How does an antibody grip a surface where charged and polar side chains lie right beside greasy ones? Polar groups give up water when they are buried and need partners in return, while hydrophobic groups need a close fit. The target, a restriction endonuclease type IV Mrr domain-containing protein from Bacillus, presents both kinds across the helices, strands and loops of this site. Every structure and outcome discussed here is computed, and none is measured.

Target sequence: MLQDYESYLLAKDEDNVSITLESIDEMDGYQFEEFVAKLFVEMGYKAEVTNSSGDYGIDVIAKRKGLTIGIQAKRYSDKVPNKAVQEVIAGISYYKLDQGLVITNNYFTRQAQNQAKGTNVLLWDRDMLQQKLHEMYRNIEKR

Starting antibody Fv: VH: QVQLVQSGAEVKKPGASVKVSCKASGYNFRLFTIHWVRQAPGQGLEWMGYIYPLVDTTKYNEKFRGKATMTSDTSASTAYMELSSLRSDDTAVYYCARNAKGPSSLEYWGQGTTVTVSS VL: DIVMTQSPSTLSASVGDRVTITCKASQDISKDLAWYQQKPGKAPKLLISDASTLQSGVPSRFSGSGSGTEFTLTISSLQPDDFATYFCQQYNRGPFTFGQGTKLEIK

Here is the predicted structure of the unmutated complex.
């Protein structure tokens, strides 16, 4: 309740809009891809949305000294299935990238979690996304 | 209630530029995309691109890259589209529109701005 | 670019008729399709999102169906207020192209 009230107050500030998980839940797929790219820019990457949404299973490519990451951005109303992991594996091979990542506003199925084990594909669920949102806003405030 | 109010009609000569405004109210301006749609006289609708104020990014239909420049001013809750190097075939009604919650369909529309380019 | 082709280009009908407008995509667009109504001198109005989801305040005589490449807009019993031009639009991939429009005229 108190946390929700604080989020409500921030969303009413037209000059200082903060993004909540509820705001993300209302994004379309293109909005979410753009937001994920921005999130990685704030973490110090050079990040861009690919030319076509979902092209070869990679929505965002993020680059930092000696590391390239292929990111699939999944805005789902349900848990993300193992097919998302399969798509990223194929996509990082196609784009010749070092690391895969599936990021979602929801959670992953156990099958998706199991399939990611032993691969170079990371899974960021709703809880991790919340943590990264918090870190992003702290970095923006410092500037 | 969501409302998009566009700037008034413009008459321009070839070679000039024009900047159309789209002032939004009734919702959190940064959280939605503003799309621009063109309609030449007697013609259909043509998608030009969008701006997403939350993350300060734009997407253009390649047909209009270099012709159109889309910007926004979050403090004024206003989106802008500038057309450069106007030609007679740029004569059209230009609409701004906001996306729906969830889908990329265009739920709310401005009233349109008529831009007429004549010598 | 994905080409959206509407048929017919012009449709004449009477009040009370059932009318169907078709939109065909040049590539599979899943259900990423909207329908709009436009009256002369007015901005378009969103009727349907995601092929079949009726927007709030739109009369229930309007319905949409389809997936993949073929889509329909149906008006079950035409009313005087429904004489307008109708457009489909895909948003599966950019640019988010519109159909050329279908003008629905009173017979």
């Amino acid at each position: 309740m108190l946390q929700d009230y604080e989020s409500y107050l921030l969303a009413k500030d037209e000059d200082n809009v903060s993004i909540t998980l509820e705001s993300i839940d209302e994004m379309d797929g293109y909005q979410f891809e753009e937001f994920v790219a921005k999130l990685f820019v704030e973490m110090g990457y050079k990040a861009e949305v690919t030319n076509s949404s979902g092209d070869y299973g990679i929505d965002v490519i993020a680059k930092r000294k000696g590391l390239t990451i292929g990111i699939q951005a999944k805005r789902y109303s349900d848990k993300v299935p193992n097919k998302a992991v399969q798509e990223v594996i194929a996509g990082i091979s196609y784009y010749k990238l070092d690391q895969g990542l599936v990021i979602t506003n929801n959670y992953f199925t156990r099958q998706a979690q199991n399939q990611a084990k032993g691969t170079n594909v990371l899974l960021w669920d709703r809880d991790m996304l919340q943590q990264k949102l918090h870190e992003m806003y702290r970095n923006i405030e410092k500037r | 209630q969501v409302q998009l109010v566009q700037s008034g009609a413009e008459v321009k000569k070839p070679g000039a530029s024009v900047k159309v405004s789209c002032k939004a109210s009734g919702y959190n301006f940064r959280l939605f995309t503003i799309h621009w749609v063109r309609q030449a006289p007697g013609q259909g609708l043509e998608w030009m691109g969008y701006i997403y104020p939350l993350v300060d990014t734009t997407k253009y239909n390649e047909k209009f890259r270099g012709k159109a420049t889309m910007t926004s001013d979050t403090s004024a809750s206003t989106a802008y589209m500038e057309l450069s190097s106007l030609r007679s075939d740029d004569t059209a009604v230009y609409y701004c529109a906001r996306n729906a919650k969830g889908p990329s369909s265009l739920e709310y529309w401005g009233q349109g701005t008529t831009v007429t380019v004549s010598s | 670019d994905i080409v959206m082709t509407q048929s017919p280009s012009t449709l004449s009908a009477s009040v009370g008729d059932r009318v169907t407008i078709t939109c065909k995509a040049s590539q599979d667009i899943s259900k990423d399709l909207a329908w709009y109504q436009q009256k002369p001198g007015k901005a378009p109005k969103l009727l349907i999102s995601d092929a079949s989801t009726l927007q709030s305040g739109v009369p229930s005589r309007f319905s949409g169906s389809g997936s993949g490449t073929e889509f329909t807009l149906t008006i079950s019993s035409l009313q005087p207020d429904d004489f307008a031009t109708y457009f489909c639009q895909q948003y599966n991939r950019g640019p988010f192209t519109f159909g050329q429009g279908t003008k629905l005229e009173i017979k």

Residues are numbered sequentially along each chain, without an antibody numbering scheme. Antibody residues are marked heavy or light. In the starting model, the heavy chain loops meet target I19, E26, D28, Q31, E34, F35 and K38, while light CDR3 gathers around target Y30. Each candidate is made from and compared with the reference, the best design so far.

## Candidate 1: heavy T57H

What happens when heavy T57H puts an imidazole ring in place of a small hydroxyl side chain in CDR2?

Result: The candidate ranks lower. Heavy T57 hydrogen bonds to target E34, whereas the histidine variant cannot be placed reliably. Histidine can also donate a hydrogen bond, but its size and geometry may not suit this spot.

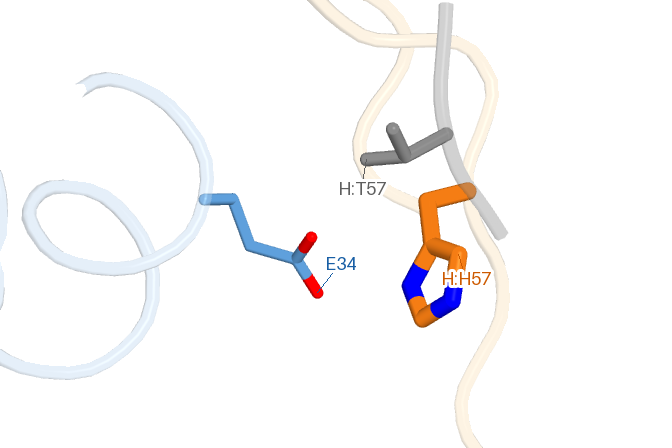
Heavy T57H beside target E34, with the old side chain in gray, the new one in orange and target residues in blue. The close-ups each come from a single predicted structure, whose polar contacts are dashed; the description keeps to bonds found in a majority of the models.

## Candidate 2: heavy L54F

Heavy L54F keeps this CDR2 position hydrophobic but makes it aromatic. How does the exchange fare?

Result: Predicted affinity falls sharply. The leucine rests against target I19, and with phenylalanine no convincing arrangement emerges. A broad, rigid ring probably cannot use the space that a branched aliphatic chain fills.

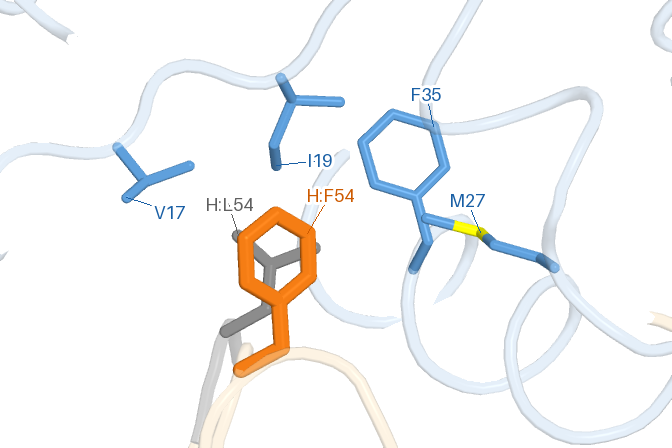
Heavy L54F with target V17, I19, M27 and F35.

## Candidate 3: heavy N99Q

What does one extra methylene do when heavy N99Q lengthens an amide in CDR3?

Result: The modelled interface deteriorates badly. Heavy N99 hydrogen bonds to target Q31, while the glutamine variant has no dependable pose. The functional group is the same, which suggests that its reach matters.

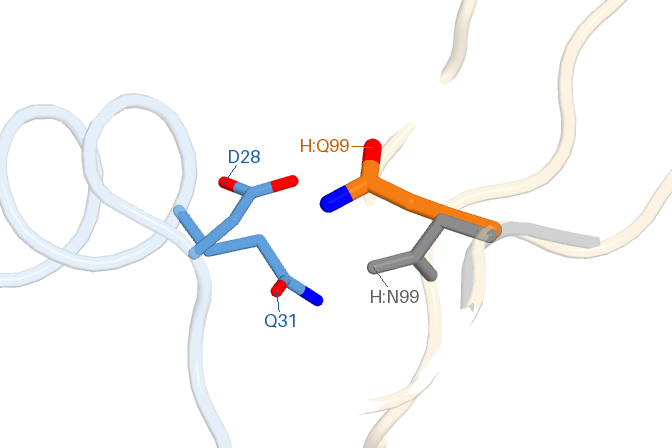
Heavy N99Q laid onto the reference pose, near target D28 and Q31.

## Candidate 4: heavy S104K

Heavy S104K brings a long, positively charged side chain into CDR3. Which way does the ranking move?

Result: It moves far lower. The serine hydrogen bonds to target D28. Lysine might seem a natural partner for that carboxylate, yet the variant's placement is uncertain. Opposite charge is presumably of little use if the side chain is too long for the space.

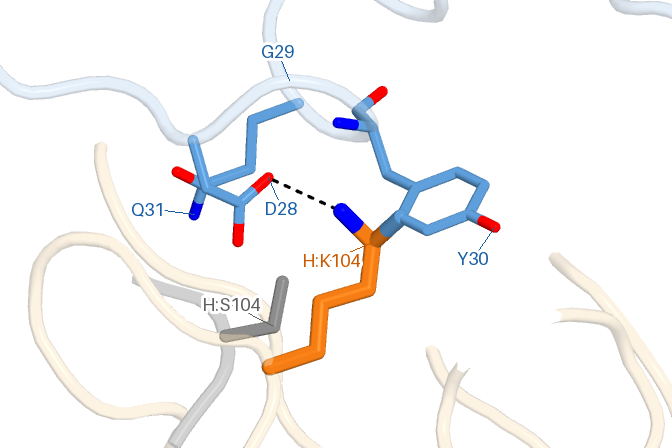
Heavy S104K with target D28, G29, Y30 and Q31.

## Candidate 5: heavy R30Y

What follows when heavy R30Y trades a flexible cation in CDR1 for an aromatic ring?

Result: Predicted binding is improved, and this candidate becomes the reference. The arginine only grazes target V17, whereas the tyrosine settles against it. A ring likely offers this hydrophobic strand residue a better surface than a mobile, charged chain does.

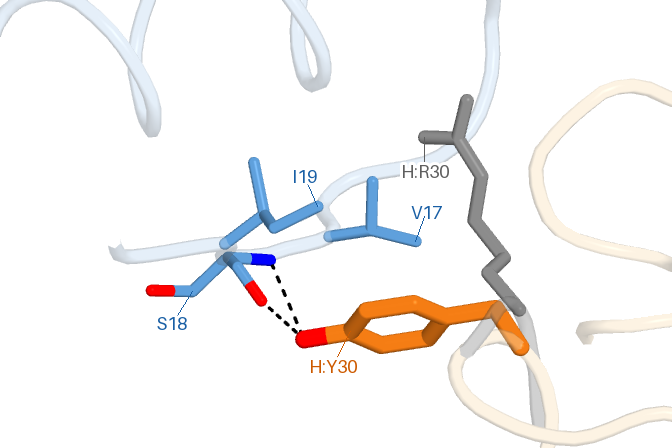
Heavy R30Y beside target V17, S18 and I19.

## Candidate 6: heavy G102L

Heavy G102L gives a CDR3 glycine a hydrophobic side chain. What is the effect?

Result: Predicted affinity falls steeply. The glycine's backbone hydrogen bonds to the backbone of target E26, and the leucine variant finds no trustworthy pose. Main chains must come close to bond this way, so a side chain may obstruct the approach or restrict the loop's shape.

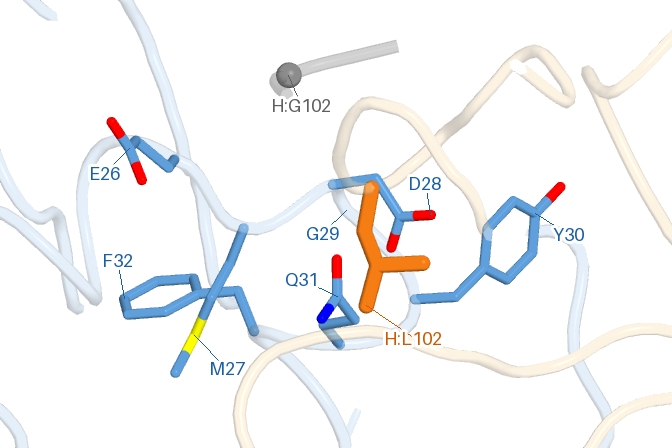
Heavy G102L laid onto the reference pose, beside target residues E26 through F32.

## Candidate 7: heavy T57Y

How does CDR2 respond to heavy T57Y, which keeps a hydroxyl but mounts it on a ring?

Result: This candidate ranks far lower. In the reference, the threonine lies against target E34; with tyrosine, the complex is poorly defined. Taken with the histidine result, this points to a preference for a compact side chain.

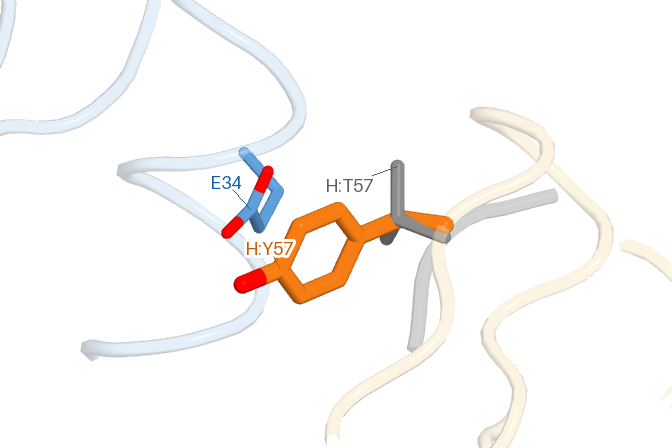
Heavy T57Y beside target E34.

## Candidate 8: heavy P103T

Heavy P103T replaces a CDR3 proline with a small polar residue. What would you expect?

Result: The modelled interface improves greatly, and the new reference carries both heavy R30Y and heavy P103T. Proline and threonine alike only brush target D28, so the local contact does not explain the gain.

Elsewhere, the backbone of heavy P53 gains a hydrogen bond to target K12, and heavy D56 forms a salt bridge with that lysine, though it also nears the like charge of target D13. Heavy S104 loses its packing against target D28 but keeps the hydrogen bond. Removing proline's backbone constraint may let the antibody seat itself differently.

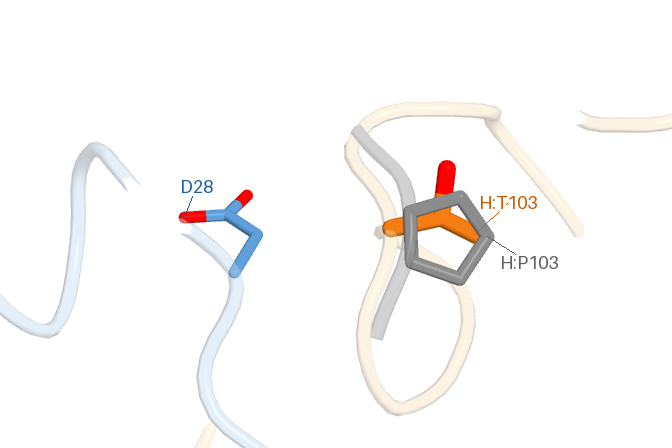
Heavy P103T near target D28.

## Candidate 9: heavy Y52W

What comes of enlarging an aromatic side chain in CDR2 with heavy Y52W?

Result: Predicted binding is reduced. The tyrosine lies against target Q31 and E34, and tryptophan extends that contact to target M27 and F35. Heavy Y30 and heavy L54 also gain packing. However, heavy Y30 loses a hydrogen bond to the backbone of target S18, heavy V55 parts from target E34, and light R93 from target S53. The larger ring seems to win its contacts at the expense of the fit elsewhere.

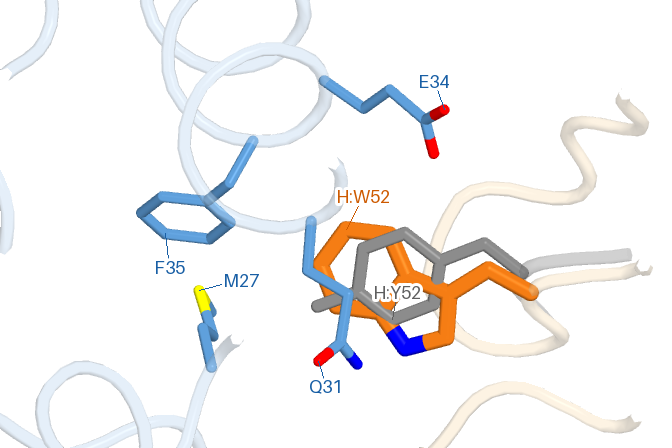
Heavy Y52W with target M27, Q31, E34 and F35.

## Candidate 10: heavy V55A

And if heavy V55A trims a CDR2 side chain to a methyl group?

Result: Predicted affinity falls. Valine spans target E34, F35 and K38, while alanine reaches only E34. The backbone of heavy L54 gains a hydrogen bond to target K38, but heavy P53 and D56 lose their links to target K12, and heavy Y30 its bond to the target S18 backbone. Alanine appears too small to cover this helical patch.

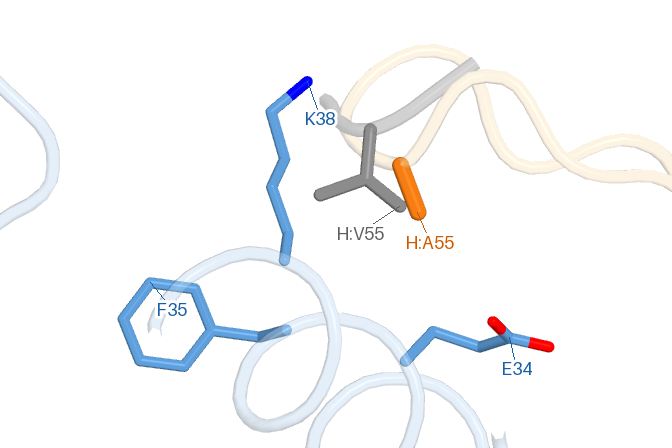
Heavy V55A with target E34, F35 and K38.

## Candidate 11: heavy N99H

Heavy N99H swaps the CDR3 amide for a polar ring. Where does it rank?

Result: It ranks far below the reference. Histidine keeps the hydrogen bond to target Q31 and adds packing against it, and the backbone of heavy G102 gains a bond to target R75. Heavy P53 loses its bond to target K12, while heavy D56 moves away from target D13. These contacts do not readily explain so large a drop, although glutamine and histidine together suggest that extra bulk is unwelcome.

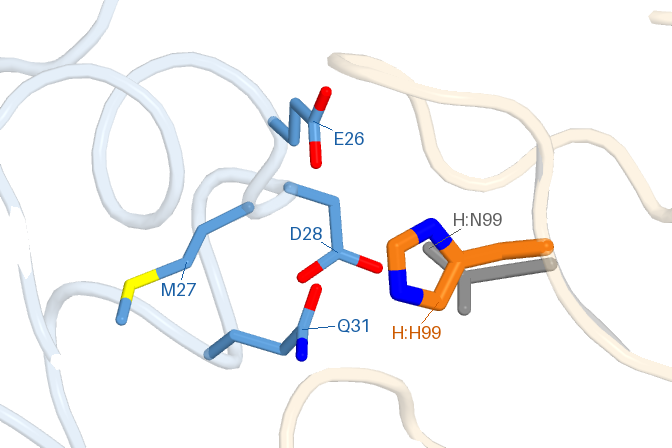
Heavy N99H with target E26, M27, D28 and Q31.

## Candidate 12: heavy S104M

What does a flexible, nonpolar side chain do in CDR3, as in heavy S104M?

Result: Predicted binding is greatly reduced. Methionine leans on target D28 and Y30 but gives up serine's hydrogen bond to D28, and the links from heavy P53 and D56 to target K12 disappear. Covering a carboxylate without offering it a donor is probably costly. Like lysine, methionine may also simply be too long.

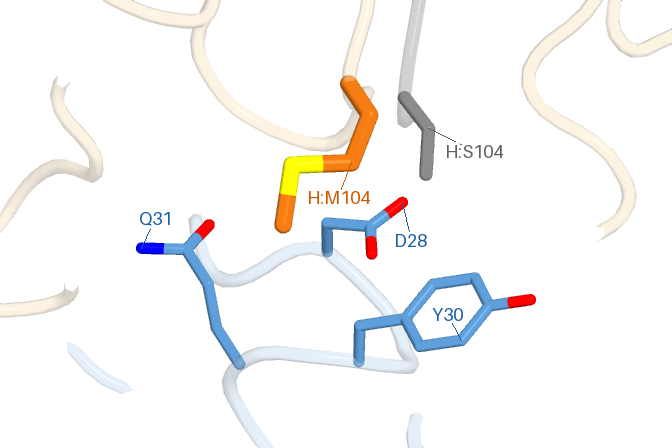
Heavy S104M with target D28, Y30 and Q31.

## Candidate 13: heavy G102L

How does heavy G102L fare now that its neighbour is threonine instead of proline?

Result: Once again it ranks far lower. The reference retains the main-chain hydrogen bond between heavy G102 and target E26, and the leucine variant still cannot be positioned with confidence. The preference for glycine over leucine apparently does not depend on the adjacent proline.

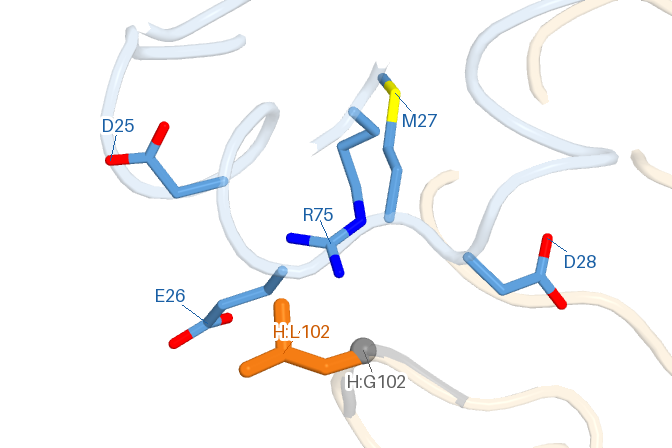
Heavy G102L laid onto the reference pose, near target D25, E26, M27, D28 and R75.

## Candidate 14: light N92L

Light N92L replaces a CDR3 amide with a hydrocarbon of similar size. Does the ranking change?

Result: The candidate ranks lower. Both residues hydrogen bond to target Y30 through their backbone, so that contact offers no explanation. The losses lie on the other chain: heavy Y30 with the target S18 backbone, heavy L31 with target S23, and heavy P53 with target K12. A small shift of the whole antibody could account for them.

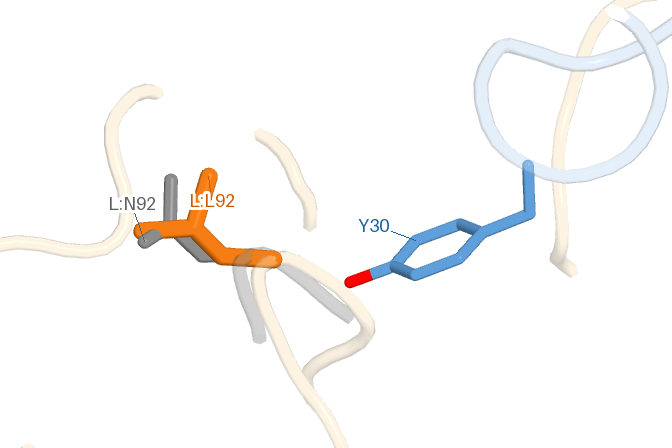
Light N92L beside target Y30.

## Candidate 15: heavy P53Y

What happens when heavy P53Y exchanges the CDR2 proline for tyrosine?

Result: The modelled interface deteriorates severely. The proline's backbone hydrogen bonds to target K12, whereas tyrosine makes no lasting contact with the target. Heavy G102 gains a backbone bond to target R75, but heavy Y30 loses its bond to the target S18 backbone, and heavy L31 and L54 lift off target S23 and F35, respectively. This proline may hold its loop in a useful shape.

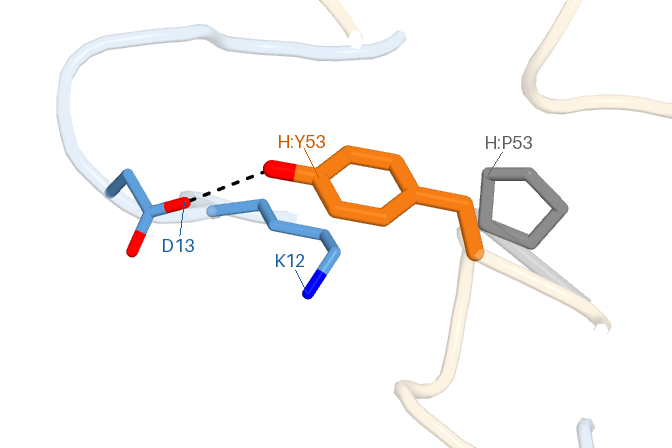
Heavy P53Y near target K12 and D13.

## Candidate 16: heavy V55Q

Heavy V55Q makes a CDR2 side chain longer and polar. How does it compare with valine?

Result: Predicted affinity falls a long way. Valine nestles against target E34, F35 and K38, while the glutamine variant has no well-defined pose. Despite its charges, this patch probably presents a nonpolar surface, formed by the phenyl ring and the carbon stems of its neighbours.

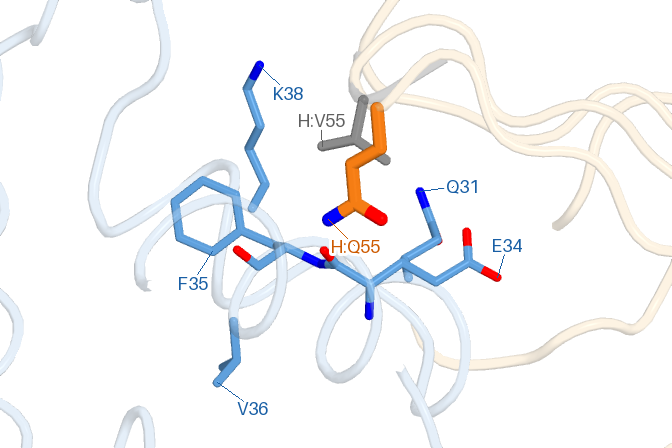
Heavy V55Q laid onto the reference pose, near target Q31, E34, F35, V36 and K38.

## What the target wants

The best design overall is candidate 8, which carries heavy R30Y and heavy P103T and ranks far higher than the start.

Its sequence: VH: QVQLVQSGAEVKKPGASVKVSCKASGYNFYLFTIHWVRQAPGQGLEWMGYIYPLVDTTKYNEKFRGKATMTSDTSASTAYMELSSLRSDDTAVYYCARNAKGTSSLEYWGQGTTVTVSS VL: DIVMTQSPSTLSASVGDRVTITCKASQDISKDLAWYQQKPGKAPKLLISDASTLQSGVPSRFSGSGSGTEFTLTISSLQPDDFATYFCQQYNRGPFTFGQGTKLEIK

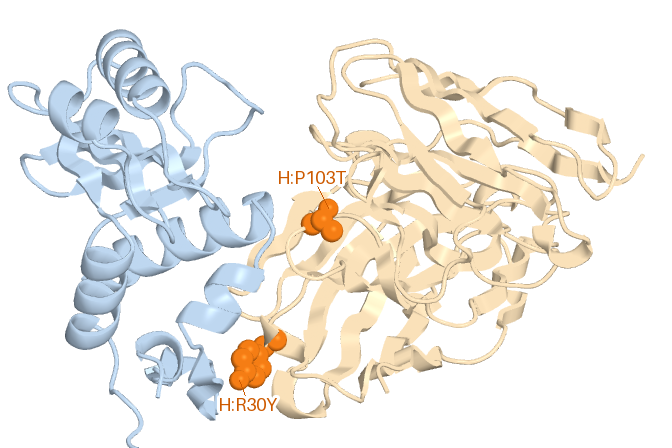
The whole final complex, with the target in pale blue, the antibody in pale orange and the side chains that differ from the start as orange spheres.

At the polar part of the site, the predictions favor small, precisely placed residues: heavy N99 for target Q31, heavy S104 for target D28, heavy T57 for target E34, and heavy G102 against the backbone of target E26. The final model also has a salt bridge from heavy K101 to target E26 and a hydrogen bond from heavy Y50 to target E34, though no candidate tests either. Target Y30 is held by the backbones of light Y91, N92 and R93 and by the ring of light F96.

On the hydrophobic patches, they favor matched size: tyrosine at heavy 30 over target V17 and S18, leucine at heavy 54 against target I19 and F35, and valine at heavy 55 beside target F35. Tyrosine is preferred to tryptophan at heavy 52. Loop shape seems to matter too, with proline favored at heavy 53 and threonine at heavy 103, a combination in which heavy CDR2 reaches target K12.

The predictions argue against enlarging the small polar residues or the glycine, shrinking heavy V55 or making it polar, and putting leucine at light 92. They also favor judging a mutation across the whole interface, since a side chain can gain contacts of its own while the design ranks lower.